Engineer: The target is Regulator of ribonuclease activity B domain-containing protein: MQRNPDLYPNDDNGDTLWHIAQQGVDLSKPREIAFSVVFPTKESALEFSVTLLRFEQKVRCCHYAENTAFPMDVTVYPTMVPSYKAISAFEEELATEAKPLGGLNDGWEFSVDTKDA

The starting minibinder is: QRLPERAYLPNLDEDGNQWIEVRAPNGEVYRALAFRDGGRLYVIVLIDGEPYYFRARLIERDEEADESLYELTPVDSVDDDQ

Co-folded model of the target and the binder:
């Protein structure tokens, strides 16, 4: 199978989607995807989490005691058809909302039940 | 705006089962965020789109229903129980 650059652009998201497609995952169906955003303070992470909850999103807000500047992880679990465009657009939305709170996108993955089943 | 004083919460993960639905004894269901910090459990409950912060204290565990009853005490922030 040849890599279609319109579906799998030459960047991190395109590379990740191409790798998943090569594993035989059906990318044409809606799937739950975990997007992580990390924050330097509890207050900012909770504010971001409440915003997501208002948009009826599934959310986890956890403290990880790793030696990092960003110990707070907010994960959101939207369901979407996992196209490059849809994933990249959602990341841009998260980044826009997170930036005034000091938050940084920290990647995405299919949820454990979707990816490992 | 009447704030719940008690709610049934699903059994929570040790690491933070954060997104939940809470059920007041009158049967009303709310979206909420559970958050553990400093050995304490907090719940942020959305009521008509507005967040209300509570400290949650376990009253009664229901092993058969996989949920537990908590007393909810309003707080200003998750750090106010010095």

Analyst: Every structure and outcome here is a computed prediction, with no laboratory measurement behind it.

Engineer: What do the binder edits D15Q and Q18V do? Asp15 grazes target Arg60 and Cys62, and Gln18 rests against Arg60.

Analyst: Predicted affinity holds steady, so the parent sequence stays. Gln15 hydrogen-bonds to target Arg60, and Val18 makes a backbone hydrogen bond with target Val59, perhaps offsetting the lost packing.

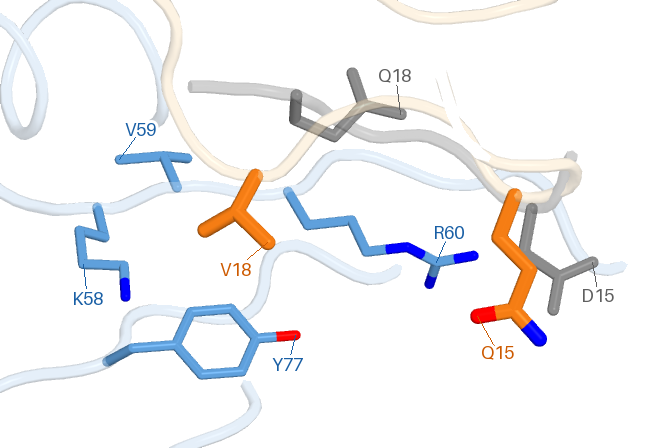
Q18V and D15Q near target Val59 and Arg60, with the old binder laid onto the new pose (old side chains gray, new orange, target blue). These views use one predicted model apiece and draw its polar contacts as dashes; the description keeps to bonds found in a majority of the models.

Engineer: And F35D with I44D? Phe35 lies against target Lys42, Leu46, Cys61 and Met72, and Ile44 against target Val50.

Analyst: This mutant scores far below the parent sequence, with no reliable placement on the target. Burying carboxylates against a largely nonpolar patch probably costs too much.

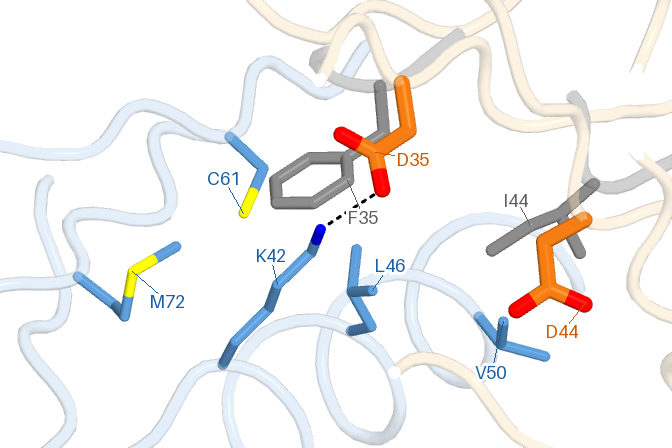
F35D and I44D with target Leu46, Val50, Cys61 and Met72.

Engineer: What about P51E and V78M? Pro51 contacts target Val50 and Arg54, while Val78 meets target Lys42 and Leu46.

Analyst: Predicted affinity falls sharply, and the complex becomes uncertain. Glutamate may suit the nonpolar contact poorly, or methionine may crowd its site.

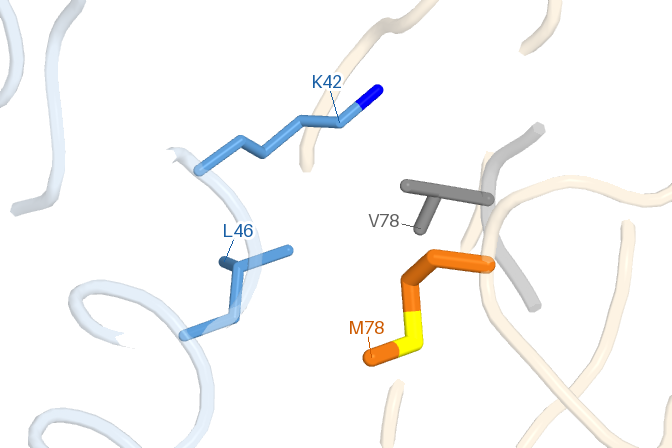
V78M beside target Lys42 and Leu46.

Engineer: How does I44G fare alone, at the contact with target Val50?

Analyst: It scores far below the parent sequence and has no dependable binding mode. Ile44 evidently matters: glycine likely leaves a cavity and may also loosen the binder's strand.

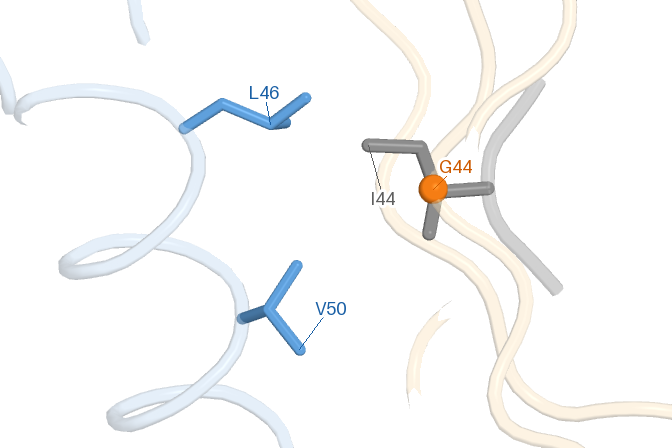
I44G near target Leu46 and Val50.

Engineer: Take D37S and E50K. Asp37 forms a salt bridge with target Lys42, and Glu50 brushes target Arg54.

Analyst: Predicted affinity is about unchanged, and neither edit is kept. Ser37 hydrogen-bonds to target Lys42, while Lys50 makes no lasting contact. The salt bridge seems replaceable.

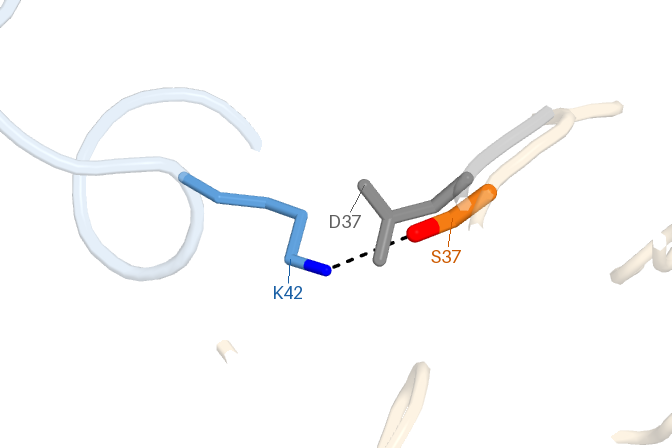
D37S beside target Lys42.

Engineer: What of W19Q with D37Q, at that same salt bridge? Trp19 covers target Leu53, Lys58 and Val59, and hydrogen-bonds to Val59 backbone to backbone.

Analyst: Predicted affinity falls. Gln19 keeps the backbone bond but loses target Lys58, Gln37 hydrogen-bonds to target Lys42, and binder Phe35 leaves target Cys61 and Met72. Since serine was tolerated at 37, losing the broad tryptophan ring is the likelier cause.

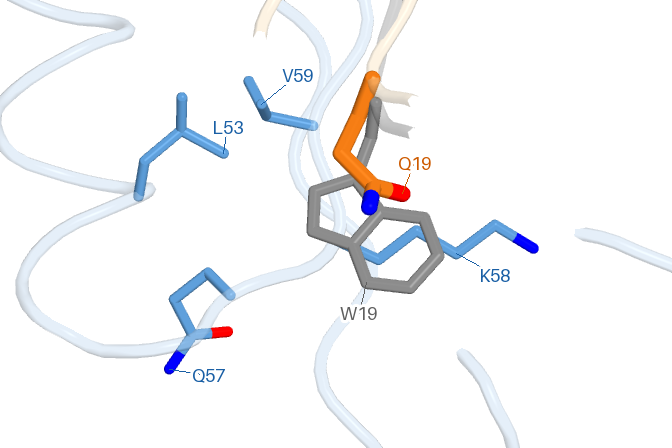
W19Q with target Leu53, Lys58 and Val59.

Engineer: And R31V with I44E? Arg31 lies along target Leu53 and Glu56, and Ile44 meets target Val50.

Analyst: The mutant lands far below the parent sequence, without a trustworthy pose. Arg31's share is unclear, but the result fits position 44 needing a hydrophobic side chain.

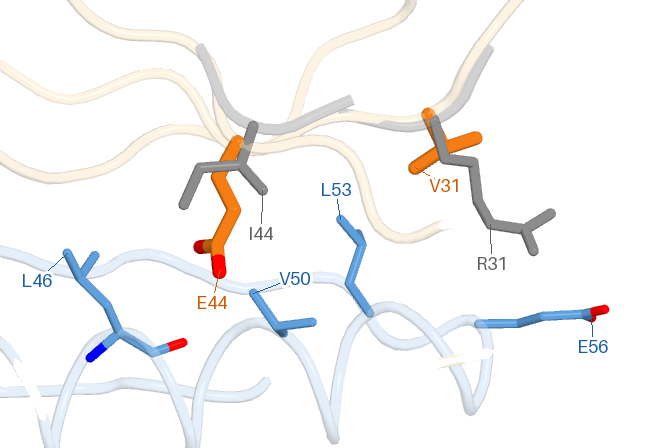
R31V and I44E, laid onto the earlier pose, near target Val50, Leu53 and Glu56.

Engineer: How about L46I and V78D? Binder Leu46 touches target Leu53 and Arg54, and Val78 touches the target's own Leu46 and Lys42.

Analyst: Predicted affinity falls steeply, and no convincing complex emerges. Isoleucine's earlier branching may spoil the fit, or aspartate may be unwelcome against the target's leucine.

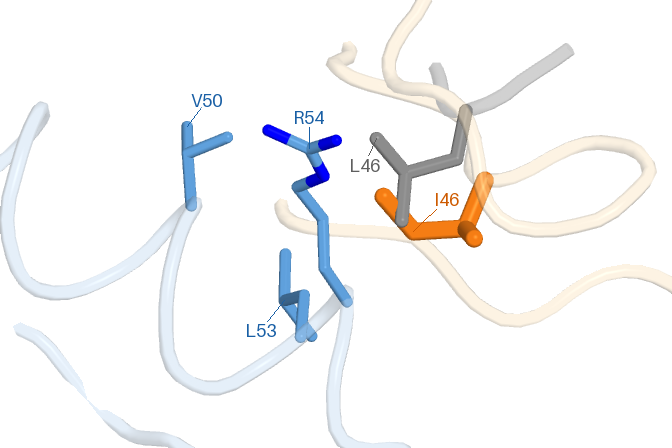
L46I near target Val50, Leu53 and Arg54.

Engineer: What happens with Q18G and D79E? Gln18 rests on target Arg60. Asp79 pairs with target Lys42 but sits near the like-charged Glu43.

Analyst: Predicted affinity rises, and this mutant becomes the parent sequence. Gly18 only skims target Val59 and Arg60, Glu79 only skims target Lys42, and binder Asp13 loses its salt bridge to Arg60. Relief of repulsion from target Glu43 may help, but the contacts don't clearly explain the gain.

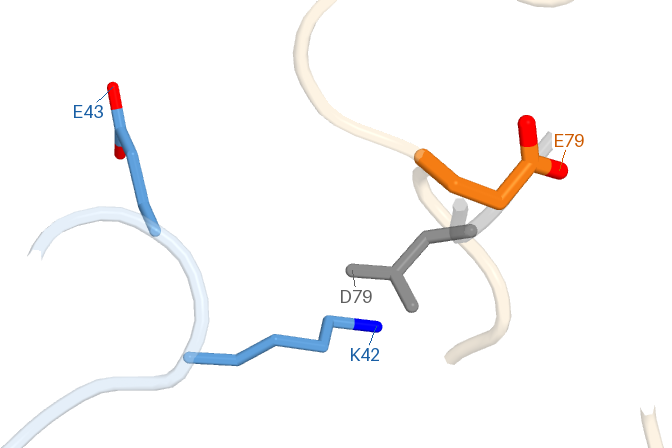
D79E near target Lys42 and Glu43.

Engineer: And D15V with L33P? Asp15 lightly touches target Arg60, and Leu33 sits against target Ser49.

Analyst: They score far below the parent sequence, leaving the binder's position unresolved. Proline lacks a backbone NH and could disrupt the binder's strand, though Val15 may contribute.

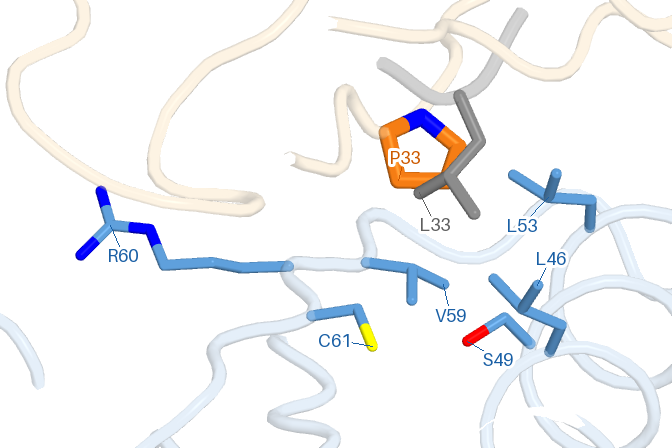
L33P near target Ser49, Leu53 and Val59.

Engineer: What does N17S do? Asn17 makes a backbone hydrogen bond to target Arg60 and leans on Cys62.

Analyst: It scores above the parent sequence and replaces it. Ser17 keeps the Arg60 bond and adds one to the backbone of target Cys61, while binder Trp19 trades target Leu53 for Val59 and Tyr77. The small hydroxyl probably helps secure the loop against the target's strand.

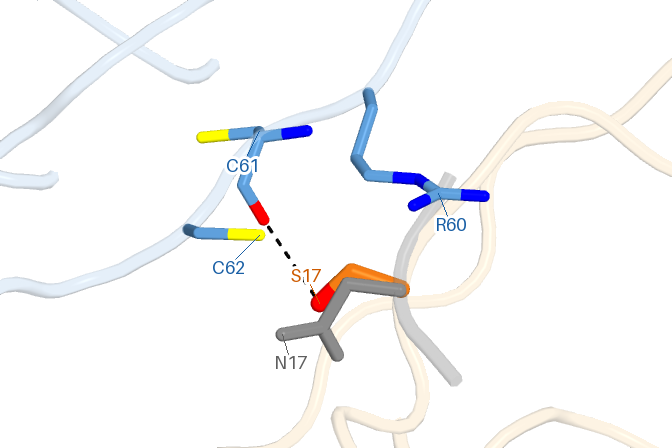
N17S beside target Arg60, Cys61 and Cys62.

Engineer: How do G18L and R31W fare? Gly18 skims target Val59 and Arg60, and Arg31 contacts target Glu56.

Analyst: Predicted affinity falls a long way. Leu18 hardly reaches Val59, and Trp31 still meets Glu56, without a complementary charge. Binder Trp19, Leu33 and Phe35 each lose some packing, so the added bulk may shift the sheet.

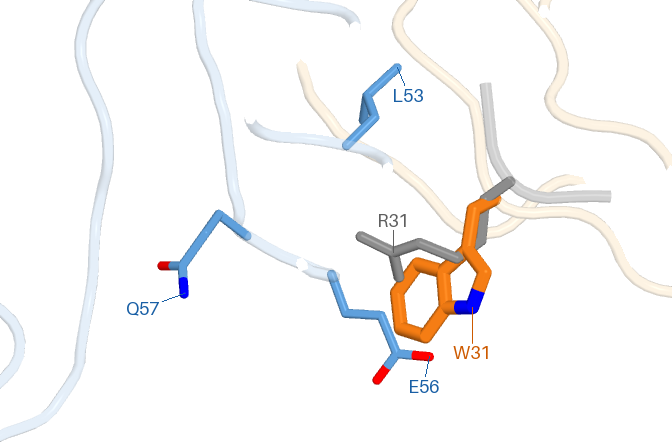
R31W near target Leu53, Glu56 and Gln57.

Engineer: And R31Q with A32T? Arg31 lies against target Glu56, and Ala32 just reaches target Leu53.

Analyst: This mutant scores far below the parent sequence. Gln31 has no stable partner, Thr32 remains marginal, and binder Trp19, Leu33 and Phe35 shed contacts. Arginine's reach and charge may suit Glu56, though the edits can't be separated.

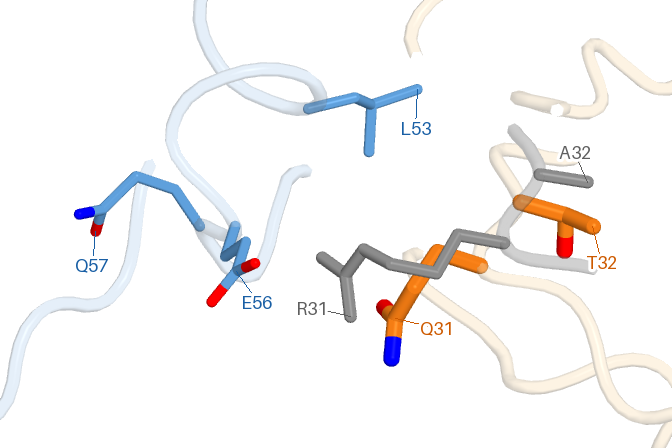
R31Q and A32T near target Leu53 and Glu56.

Engineer: What about L33I and P51E? Leu33 now touches target Val59, and Pro51 touches target Val50 and Arg54.

Analyst: Predicted affinity falls heavily, with no credible docking. Both mutants carrying P51E behave this way, hinting that the compact proline suits this spot, but each has another edit.

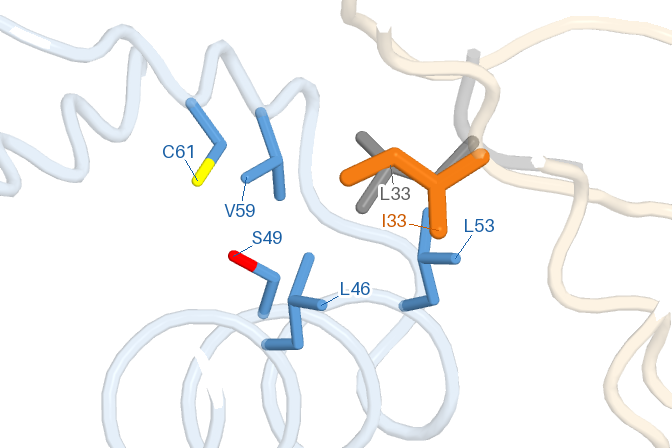
L33I near target Leu53, Val59 and Cys61.

Engineer: Consider F35Y and Y53F. Phe35 nestles among target Lys42, Leu46, Cys61 and Met72, while Tyr53 grazes target Leu46 and Val50.

Analyst: The pair scores far below the parent sequence. Tyr35 keeps Lys42 and Leu46 but loses Cys61 and Met72, and Phe53 only brushes Leu46. The pocket may not accommodate a hydroxyl, though removing Tyr53's could matter too.

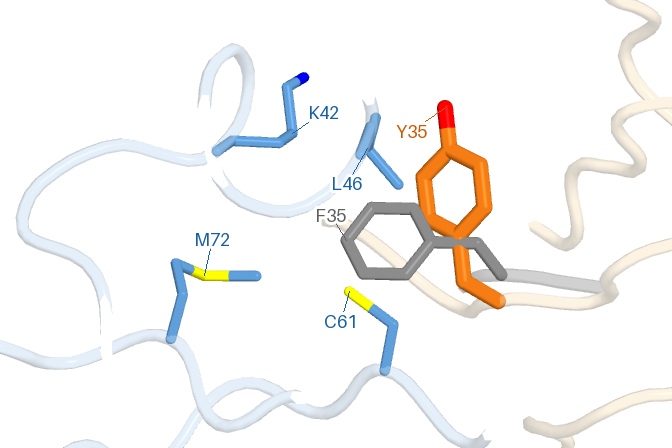
F35Y with target Lys42, Leu46, Cys61 and Met72.

Engineer: And F35L, in that pocket, with L46F, where the binder's leucine meets target Leu53 and Arg54?

Analyst: There is a large fall in predicted affinity, and the pose is unreliable. Both edits stay hydrophobic, so shape probably matters: Leu35 may underfill its site, or Phe46 overfill its own.

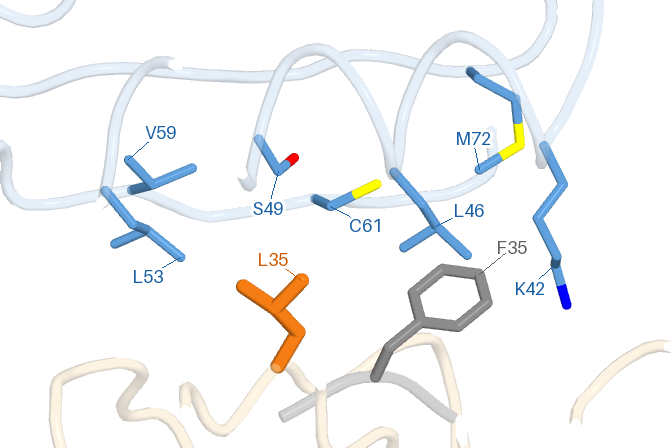
F35L near target Leu46, Cys61 and Met72.

Engineer: What comes of L33I with E50D? Leu33 contacts target Val59, and Glu50 brushes target Arg54.

Analyst: The mutant scores far below the parent sequence. Ile33 reaches target Leu53 and Cys61 as well as Val59, but Asp50 has no steady partner, and binder Trp19 leaves target Tyr77. Isoleucine may nudge its neighbors out of place; its extra contacts evidently guarantee nothing.

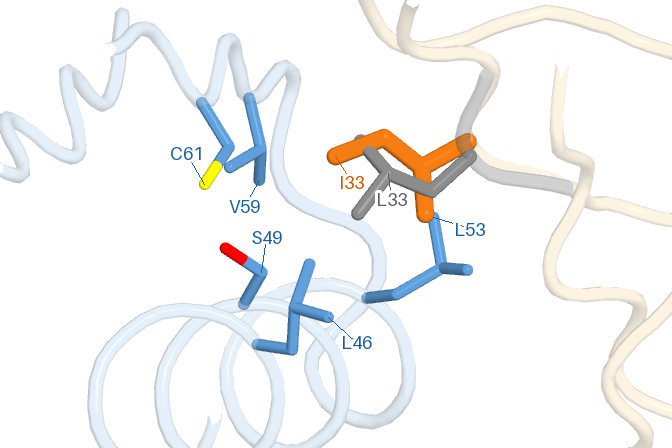
L33I with target Leu53, Val59 and Cys61.

Engineer: How about S17N and A24L? Ser17 hydrogen-bonds to target Arg60 and Cys61, while Ala24 has no persistent target contact.

Analyst: Predicted affinity rises, and both edits are kept. Asn17 retains the Arg60 bond and returns to target Cys62. Binder Trp19, Phe35 and Asp37 gain contacts with target Arg60, Cys62 and His63, respectively. Leu24 stays off the target, yet it is the only difference from the earlier, lower-scoring parent sequence with Asn17, so it may help indirectly by steadying the fold.

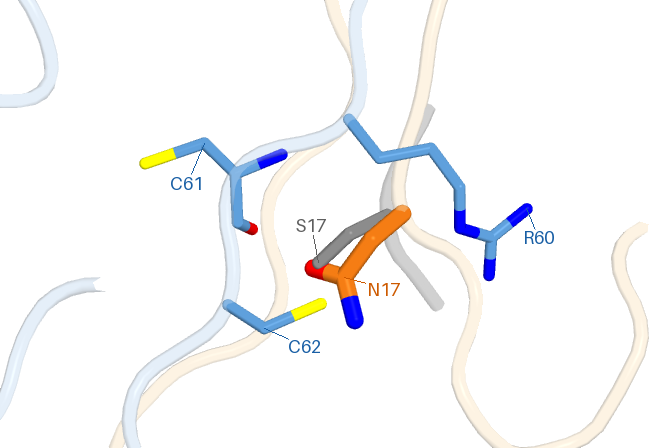
S17N beside target Arg60, Cys61 and Cys62.

Engineer: Which design is best overall?

Analyst: That last mutant, which carries Q18G, A24L and D79E and scores far above the start, with a confidently predicted interface: QRLPERAYLPNLDEDGNGWIEVRLPNGEVYRALAFRDGGRLYVIVLIDGEPYYFRARLIERDEEADESLYELTPVDSVEDDQ

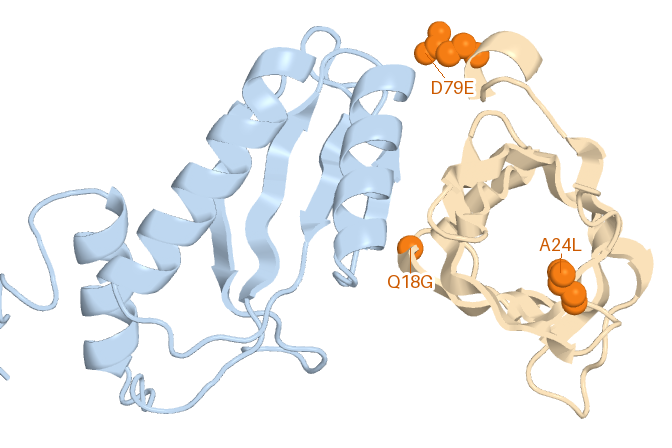
The final complex, with the target pale blue, the binder pale orange and side chains that differ from the start as orange spheres.

Engineer: So what does this target want from a binder?

Analyst: The predictions favor closely fitted hydrophobic side chains against its helix and neighboring strand. Binder Ile44, on target Val50, has the most direct support. Paired edits also point to Phe35 among target Leu46, Cys61 and Met72, Trp19 and Leu33 at target Val59, and Leu46 and Pro51 near target Arg54, with Val78 on target Leu46.

Around that core, they favor backbone hydrogen bonds from binder positions 17 and 19 to target Arg60 and Val59, the long, positive Arg31 near target Glu56, and a hydrogen-bonding residue at 37 for target Lys42. Leucine at 24 appears useful away from the interface. They disfavor charges or cavities in the nonpolar patch and proline within the strand at 33, and even conservative swaps in the core look risky.